Client: The target is a DUF1064 domain-containing protein, and the binder is a 94-residue minibinder. Every structure and outcome we discuss is a model's computed view of the interface, not a laboratory measurement.
Target sequence: MEQQARRGPLPSAAAVQDPGKVNKYRNTPTTRVTPSGAVLHFDSQKEARRYDFLIERERRGEIRDLRLQVDFTLQEAYTDTEGHRVRAIRYRADFTYHEGAKGVQVVEDVKSRATRTREYAVKKKLLKDRFGIDITEV
Starting binder, the first parent: SEKERKKEKYKLLEKLEKEIIKKILEAVKKGEDVEEYKDQLWKIGLEEMKISDKYGSEAAKKAELIEKGVDEAEEKESKEELMELLEKIIKENQ

Folding the sequences together gives this model.
């Protein structure tokens, strides 16, 4: 049984907007401007720097379909036999993209305090079990 | 020529890379924050990628290694392995 991951925001690779006045925002530690002109806010400099690297790889044609903050449902919500609602279990990846001519999906998380938790470790196992995906921790 | 101009820019970026990595090592030894230097190294790597249509970036590769080394130093609460990594990179640059 295959479940499609919930789609995250899509930075457009198709058109480069005029970066005129928005260039000054590219210098802030956690803020970046996409090729389409949208302003992105990252939780850390590390995540923002990773974005810079990945967007340049996409420009070079090394990866495609770069997406940010992508949700994967690891277990759907359900109602138990006593009528209690049980919430879904979800994992949110920092980045996803497809790499190489074969288009292998890559799921990346930037290492942080959250990736050192037991909750995250369980979610990694569930992602592998349900989607066959190993997370690349950067 | 355009080819010569790109070659000269790449040489400048390599010099800046080496200089920044030495500053990172110095800051690590003093217990100082290295985030601004890491940011500068990533920017150098991105510039190298922009002028090299076919190849990656040595600065970006080194920036990834150093990022992992900083993460490990924080987890272990020990900077010994990070300093060894930086010294190795500097020696190999000569």
């Amino acid at each position: 049984m295959e479940q499609q991951a919930r789609r995250g925001p899509l930075p457009s690779a198709a058109a480069v907007q005029d970066p005129g006045k928005v260039n000054k925002y590219r210098n802030t530690p956690t803020t970046r401007v996409t090729p389409s002109g949208a302003v992105l806010h990252f939780d850390s400099q590390k995540e923002a720097r990773r974005y810079d690297f990945l967007i340049e790889r996409e420009r070079r044609g090394e990866i495609r379909d770069l997406r940010l903050q992508v949700d994967f449902t690891l277990q759907e919500a359900y109602t138990d036999t006593e009528g209690h609602r049980v919430r879904a279990i979800r994992y949110r990846a920092d980045f996803t993209y497809h790499e190489g001519a074969k288009g292998v999906q890559v799921v990346e998380d930037v290492k942080s305090r959250a990736t050192r938790t037991r909750e995250y470790a369980v979610k990694k196992k569930l992602l592998k079990d349900r989607f066959g995906i190993d997370i690349t921790e950067v | 020529s355009e080819k010569e101009r790109k070659k000269e820019k790449y040489k400048l970026l390599e010099k800046l890379e080496k200089e920044i990595i030495k500053k990172i090592l110095e800051a690590v030894k003093k217990g100082e924050d290295v985030e601004e230097y890491k940011d500068q190294l990533w920017k150098i790597g991105l510039e190298e990628m922009k002028i090299s249509d076919k190849y990656g970036s040595e600065a970006a590769k080194k920036a990834e290694l150093i990022e992992k080394g900083v993460d490990e130093a924080e987890e272990k609460e020990s900077k010994e392995e990070l300093m060894e990594l930086l010294e190795k990179i500097i020696k190999e640059n000569q």

Client: Trial 1 pairs K38F with E64Y. On the binder's helix 2, Lys38 sits near the target's Arg49, like charge facing like. On helix 3, Glu64 forms a salt bridge with the target's Arg50. Do these swaps make this binder a weaker binder of the target?

Consultant: Yes, weaker by prediction, so the parent stays. Phe38 only grazes Arg49, while Tyr64 gives up the salt bridge and rests against the target's Val138 instead. Probably the lost charge pair costs more than the new contact returns, though the two swaps aren't separated.

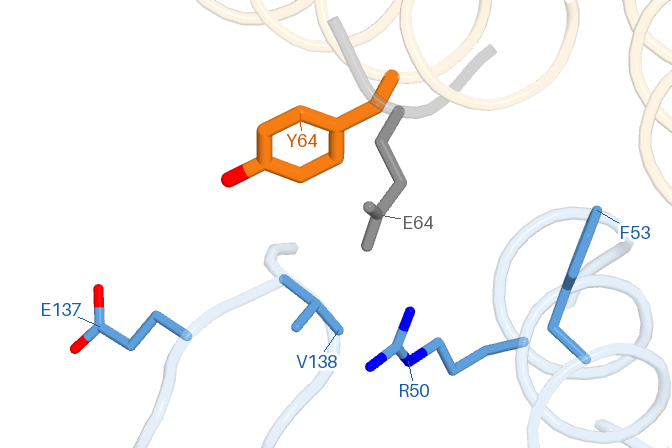
Close-up of E64Y, with the old side chain in gray, the new one in orange, and the target's Arg50, Phe53, Glu137 and Val138 in blue. Only one of the repeated predictions is pictured each time, with dashes for its possible hydrogen bonds; only those that persist from model to model count as bonds in the text.

Client: Trial 2 returns to the same parent with E64Y and D71V. Glu64 pairs with Arg50 as before, and Asp71, further along helix 3, forms a salt bridge with the target's Lys46. Assess whether the pair damages binding to the target.

Consultant: It does; predicted binding suffers badly, and the parent is unchanged. The model can't place this variant with confidence, so there are no new contacts to read. A likely factor is that both swaps remove an acid facing a basic target residue, and neither Tyr nor Val carries a charge to replace it.

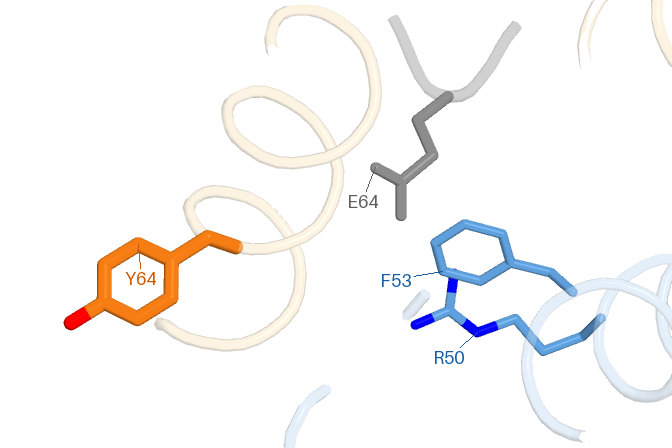
Close-up of E64Y, the variant laid onto the earlier design's pose, with the target's Arg50 and Phe53.

Client: Trial 3 is E35N with E75S. Glu35 on helix 2 has a salt bridge with the target's Arg49; Glu75 on helix 3 has them with Arg116 and Lys111. Do these swaps help or hurt?

Consultant: They hurt, according to the prediction, and the parent stays. Neither Asn35 nor Ser75 keeps a steady contact with the target. Elsewhere, the binder's Asp53 backbone gains a hydrogen bond to Arg60 and Ser57 gains one to Glu62, but Met49 and Tyr55 lose their contacts with Arg60. The simplest inference is that two neutral side chains can't replace two acids beside basic residues.

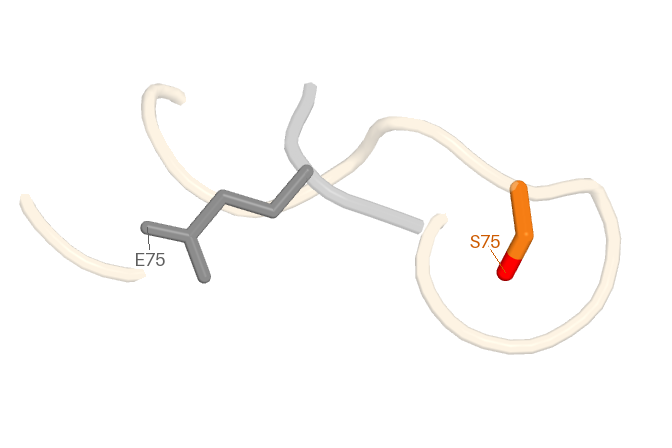
Close-up of E75S, the old binder laid onto the new pose, with no target residue close enough to be drawn.

Client: Trial 4 tries E35Q and D39A, both on helix 2. Glu35 still pairs with Arg49, and Asp39 has only a marginal contact with that same arginine. Do they make this binder a weaker binder of the target?

Consultant: Yes, it is predicted to be weaker, and the parent holds. Gln35 and Ala39 both end up without steady target contact. Gln is close to Glu in size but uncharged, so the missing charge at 35 is the likelier problem; D39A may still contribute.

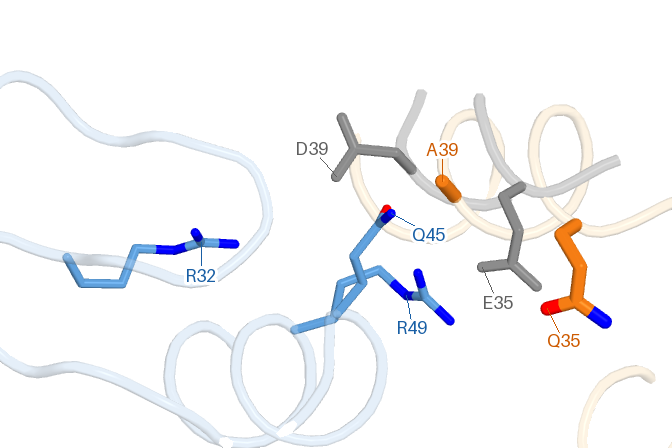
Close-up of D39A and E35Q, with the target's Arg32, Gln45 and Arg49.

Client: Trial 5 combines K50V, on helix 2, with K54Y, in the loop that follows. Lys50 lies against the target's Glu56, and Lys54 has no steady contact. Assess whether this damages binding to the target.

Consultant: It does, and by a wide margin in the prediction. The parent remains. The model finds no placement it trusts, so the new side chains can't be read in detail. Val is shorter than Lys and has no positive charge to offer Glu56, which may be part of the reason.

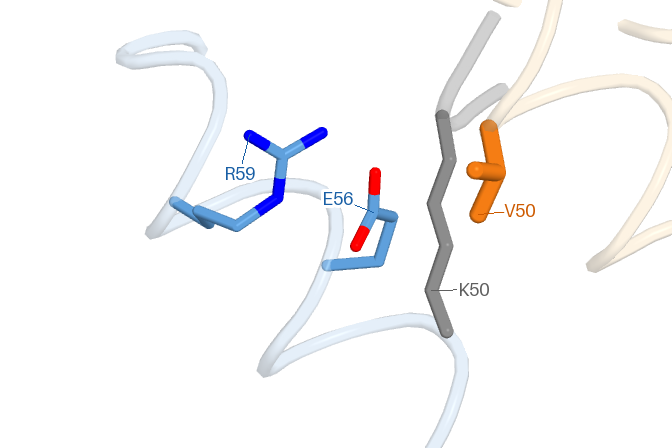
Close-up of K50V, with the target's Glu56 and Arg59.

Client: Trial 6 is K38M with W42N, neighbors on helix 2. Lys38 faces Arg49 with like charge, and Trp42 lies against Arg49 and Phe53 of the target. Help or hurt?

Consultant: They help, by prediction, and both swaps carry forward into a new parent. Met38 now lies against Arg49, and Asn42 keeps its contact with Arg49 but not the one with Phe53. The whole pose shifts as well. Removing a positive charge beside an arginine probably helps; Phe38 removed it too, but made little contact. How much W42N adds is unknown.

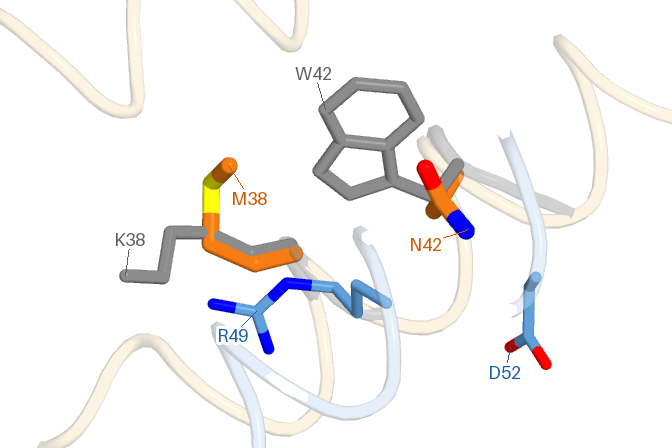
Close-up of W42N and K38M, the old binder laid onto the new pose, with the target's Arg49 and Asp52.

Client: Trial 7 builds on that parent with E32D, in the loop before helix 2, and V34M, at the start of the helix. Neither Glu32 nor Val34 has steady target contact. Do they make this binder a weaker binder of the target?

Consultant: No, a stronger one, as predicted, and the pair joins the parent. Met34 reaches the target's Val22 and Asn23, while Asp32 still touches nothing steadily. The binder's Ala73 also gains a contact with Val22. Met is longer than Val, which plausibly explains the new reach.

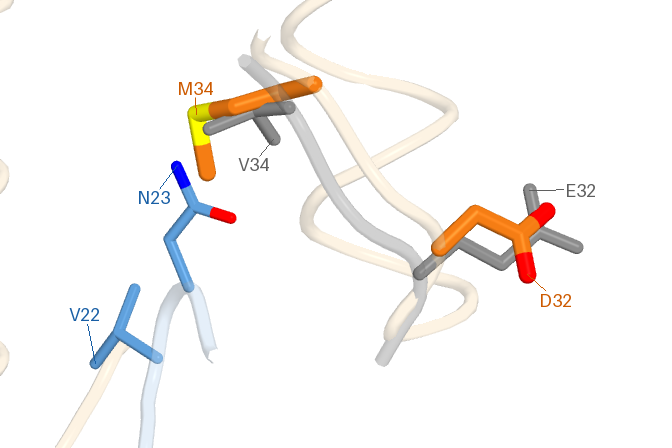
Close-up of V34M and E32D, with the target's Val22 and Asn23.

Client: Trial 8 is E35R with D53P. In this parent Glu35 does more: a salt bridge with Arg49, a hydrogen bond to Asn23, and packing against Asn23, Tyr25, Arg26 and Gln45. Asp53, in the loop after helix 2, has a salt bridge with the target's Arg59. Assess whether the swaps damage binding.

Consultant: They do; predicted binding falls sharply, and the parent is kept. No confident placement emerges. Arg35 would put a positive charge next to Arg26 and Arg49, a likely source of repulsion, and Pro53 can't form Asp53's salt bridge.

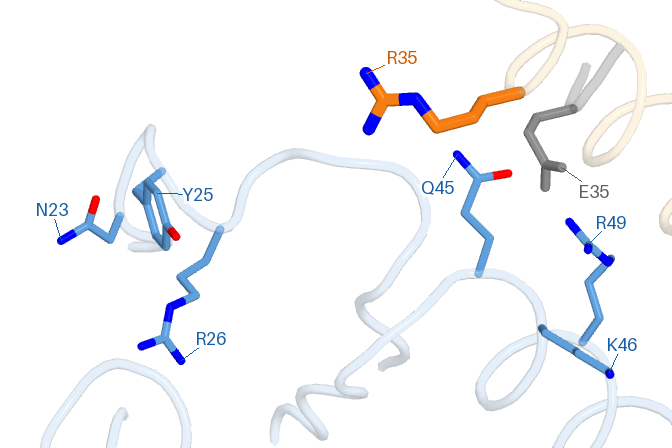
Close-up of E35R, with the target's Asn23, Tyr25, Arg26, Gln45, Lys46 and Arg49.

Client: Trial 9 is Y55V with E74R. Tyr55, in the loop, makes slight contact with the target's Arg60, and Glu74 on helix 3 has a salt bridge with Arg26. Help or hurt?

Consultant: They hurt, and the predicted drop is large. The parent stays. Val55 has no steady contact, and Arg74 only brushes Arg113. The pose moves: Asn42 and Leu46 gain contacts with Phe53, and Asn42 a hydrogen bond to Asp52, while Asp33 loses Tyr25 and both Met34 and Glu35 lose contacts with Asn23. Reversing the charge at 74, among basic target residues, is a reasonable suspect.

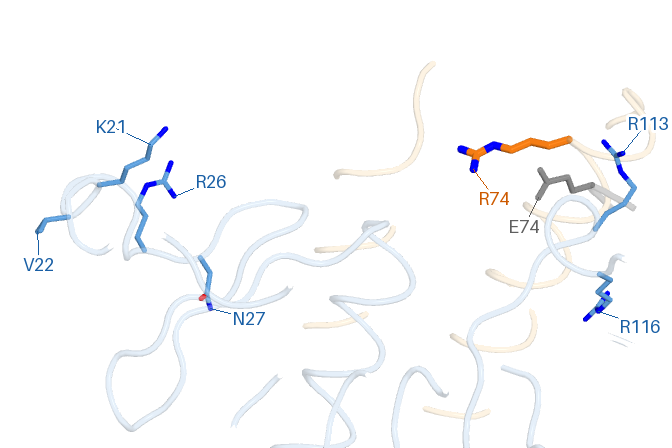
Close-up of E74R, with the target's Lys21, Val22, Arg26, Asn27, Arg113 and Arg116.

Client: Trial 10 is L46S with E67K. Leu46 on helix 2 lies against the target's Asp52 and Glu56. Glu67 on helix 3 has a salt bridge with Arg49 and sits against Lys46. Do they make this binder a weaker binder of the target?

Consultant: Yes, far weaker by prediction, so the parent is unchanged. The model again has no pose it trusts. Lys67 would set a positive charge beside Arg49 and Lys46, which probably counts against it, but the smaller, polar Ser46 could matter too.

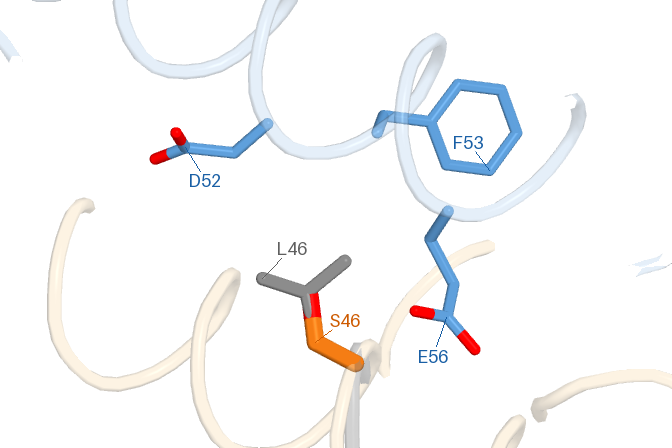
Close-up of L46S, the variant laid onto the earlier design's pose, with the target's Asp52, Phe53 and Glu56.

Client: Trial 11 tests E74K and K79R. Glu74 pairs with Arg26 of the target, and Lys79, on helix 4, just touches Val22. Assess whether that damages binding.

Consultant: It does; binding is predicted to suffer, and the parent stays. Lys74 and Arg79 both lack steady contact. The pose shifts, with Asp39 gaining a hydrogen bond to Gln45 while Asp33 loses Tyr25 and Met34 and Glu35 lose contacts with Asn23. As with Arg74, a positive side chain can't pair with Arg26.

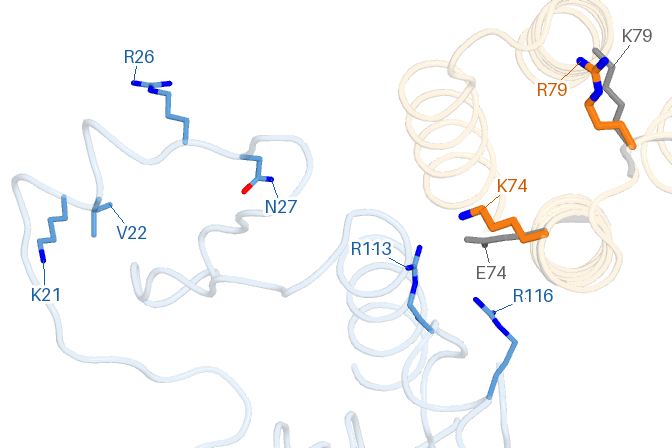
Close-up of E74K and K79R, with the target's Lys21, Val22, Arg26, Asn27, Arg113 and Arg116.

Client: Trial 12 is A60M with E64Q, both on helix 3. Ala60 makes slight contact with the target's Phe53, and in this parent Glu64 has no steady contact. Help or hurt?

Consultant: They help, the prediction says, and both swaps enter the parent. Met60 and Gln64 now rest against Phe53. Glu35 gains a salt bridge with Arg26 as it and Met34 give up contacts with Asn23. Met offers Phe53 much more nonpolar surface than Ala, a likely benefit, though Gln64 may share in it.

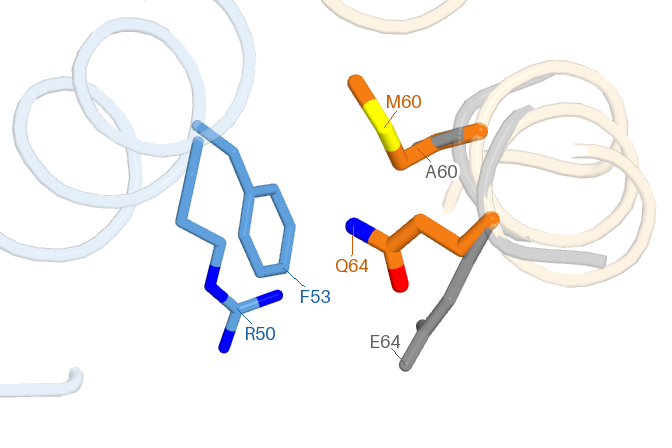
Close-up of E64Q and A60M, with the target's Arg50 and Phe53.

Client: Trial 13 is E35L with K50H. Glu35 now has salt bridges with Arg26 and Arg49 and lies against Tyr25 and Arg26; Lys50 sits against Glu56. Do they make this binder a weaker binder of the target?

Consultant: Yes, much weaker as modelled, and the parent stays. Leu35 touches Gln45 instead, and His50 barely reaches Glu56 and Arg59. With the pose shifted, Asn42 gains a hydrogen bond to Asp52, but Asp33 loses Tyr25, Leu46 loses Glu56, and Ser52 loses its backbone hydrogen bond to Arg60. Leu has no charge for the two arginines, probably a real cost.

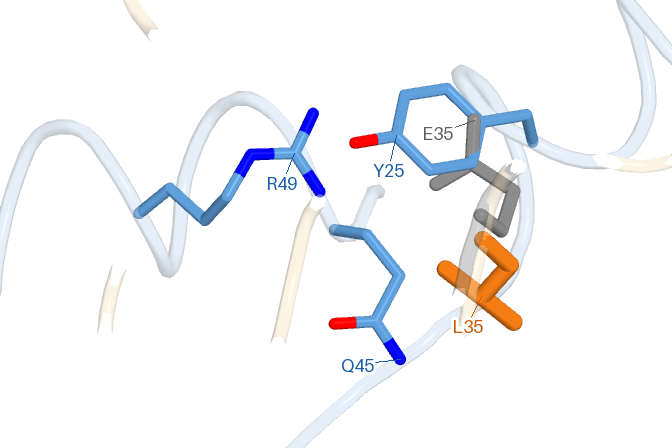
Close-up of E35L, the old binder laid onto the new pose, with the target's Tyr25, Gln45 and Arg49.

Client: Trial 14 puts two starting residues back: N42W and Q64E. Asn42 lies against Arg49, and Gln64 against Phe53. Assess whether this damages binding to the target.

Consultant: It does, severely, in the prediction, so the parent keeps Asn42 and Gln64. Yet the local contacts look richer: Trp42 touches Arg49 and Phe53, and Glu64 touches Phe53 and pairs with Arg50. Elsewhere, Glu35 loses its packing on Arg26, and Asp53 and Tyr55 lose backbone hydrogen bonds to Arg60. The contacts don't really explain so large a drop.

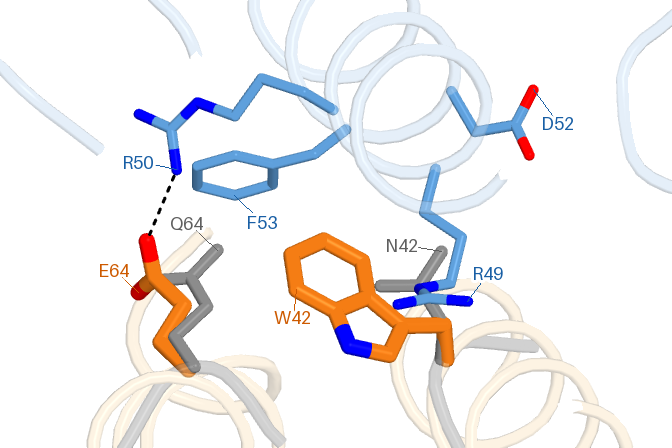
Close-up of N42W and Q64E, with the target's Arg49, Arg50, Asp52 and Phe53.

Client: Trial 15 is Y55H with Q64F. Tyr55 has a backbone hydrogen bond to Arg60, and Gln64 lies against Phe53. Help or hurt?

Consultant: They hurt, with a large predicted loss, and the parent stays. His55 has no steady contact, and Phe64 slightly touches Arg50 rather than resting on Phe53. Asp53 trades its salt bridge with Arg59 for one with Arg60, Glu35 loses its salt bridge with Arg26, and Ser52 loses its backbone bond to Arg60. That shows what is lost, not which swap causes it.

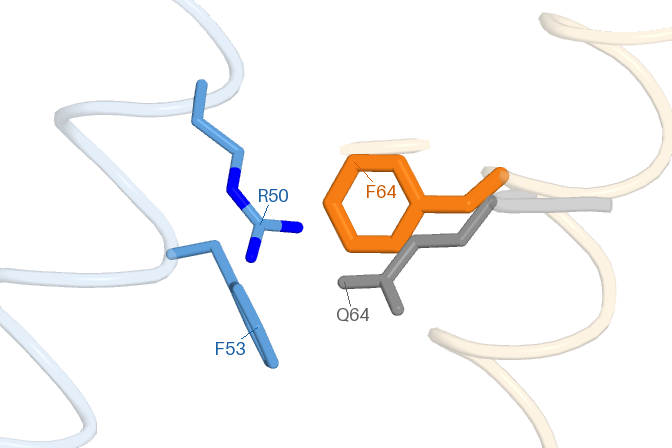
Close-up of Q64F, with the target's Arg50 and Phe53.

Client: Trial 16 is G31A with E35Q. Gly31, in the loop before helix 2, has no steady contact; Glu35 has its salt bridges with Arg26 and Arg49 and its packing on Tyr25 and Arg26. Do they make this binder a weaker binder of the target?

Consultant: Yes, far weaker by prediction, and the parent stands. No trustworthy pose appears. Gln35 can't form either salt bridge, the likelier reason, though G31A can't be cleared.

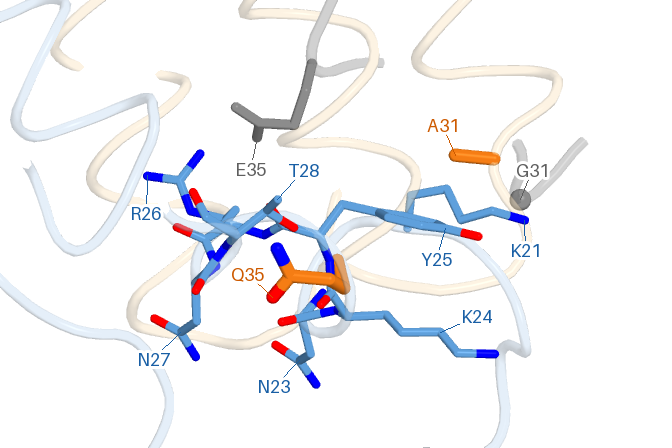
Close-up of E35Q and G31A, the variant laid onto the earlier design's pose, with the target's Lys21, Asn23, Lys24, Tyr25, Arg26, Asn27 and Thr28.

Client: That is the last trial. Which design is best overall?

Consultant: The parent from trial 12, carrying E32D, V34M, K38M, W42N, A60M and E64Q. It is predicted to be far better than the start, with a confident modelled interface.
Final binder: SEKERKKEKYKLLEKLEKEIIKKILEAVKKGDDMEEYMDQLNKIGLEEMKISDKYGSEAMKKAQLIEKGVDEAEEKESKEELMELLEKIIKENQ

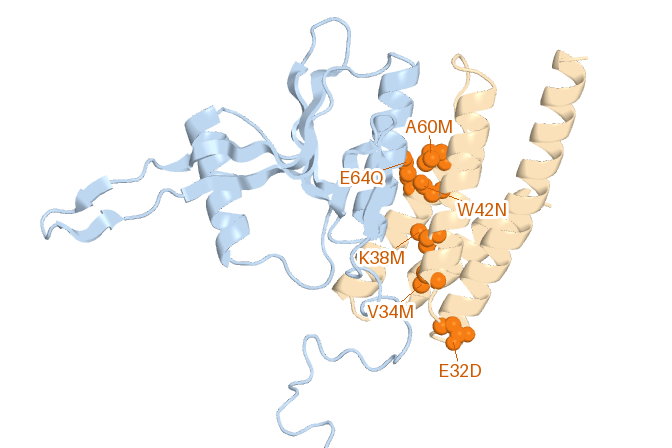
The whole final complex, target in pale blue and binder in pale orange, with the side chains that differ from the start as orange spheres.

Client: What does this target want from a binder?

Consultant: Mostly acids facing its basic surface. The predictions favor Glu at 35, near Arg26 and Arg49: Asn, Gln, Arg and Leu all come out worse there, though always with a second swap. They also favor keeping Glu67, Asp71, Glu74 and Glu75 toward Arg26, Lys46, Arg49 and Lys111. Avoid neutral or positive replacements at these sites; at 74, both Arg and Lys fare worse.

Client: And the rest of the surface?

Consultant: Lys50 suits Glu56, and neither Val nor His replaces it well. Met is favored at 34, 38 and 60, where it meets Val22 and Asn23, Arg49, and Phe53. Leu46 looks worth keeping, on the evidence of one paired trial. At 64, Gln fares best beside Met60, while Tyr, Phe and a return to Glu all sit in losing pairs. Asn42 is favored over Trp, for reasons the contacts leave unclear. In the loop, keep Asp53 for Arg59, and Tyr55, whose backbone bonds to Arg60. Since every trial joins two swaps, these are leanings for each position, not proofs.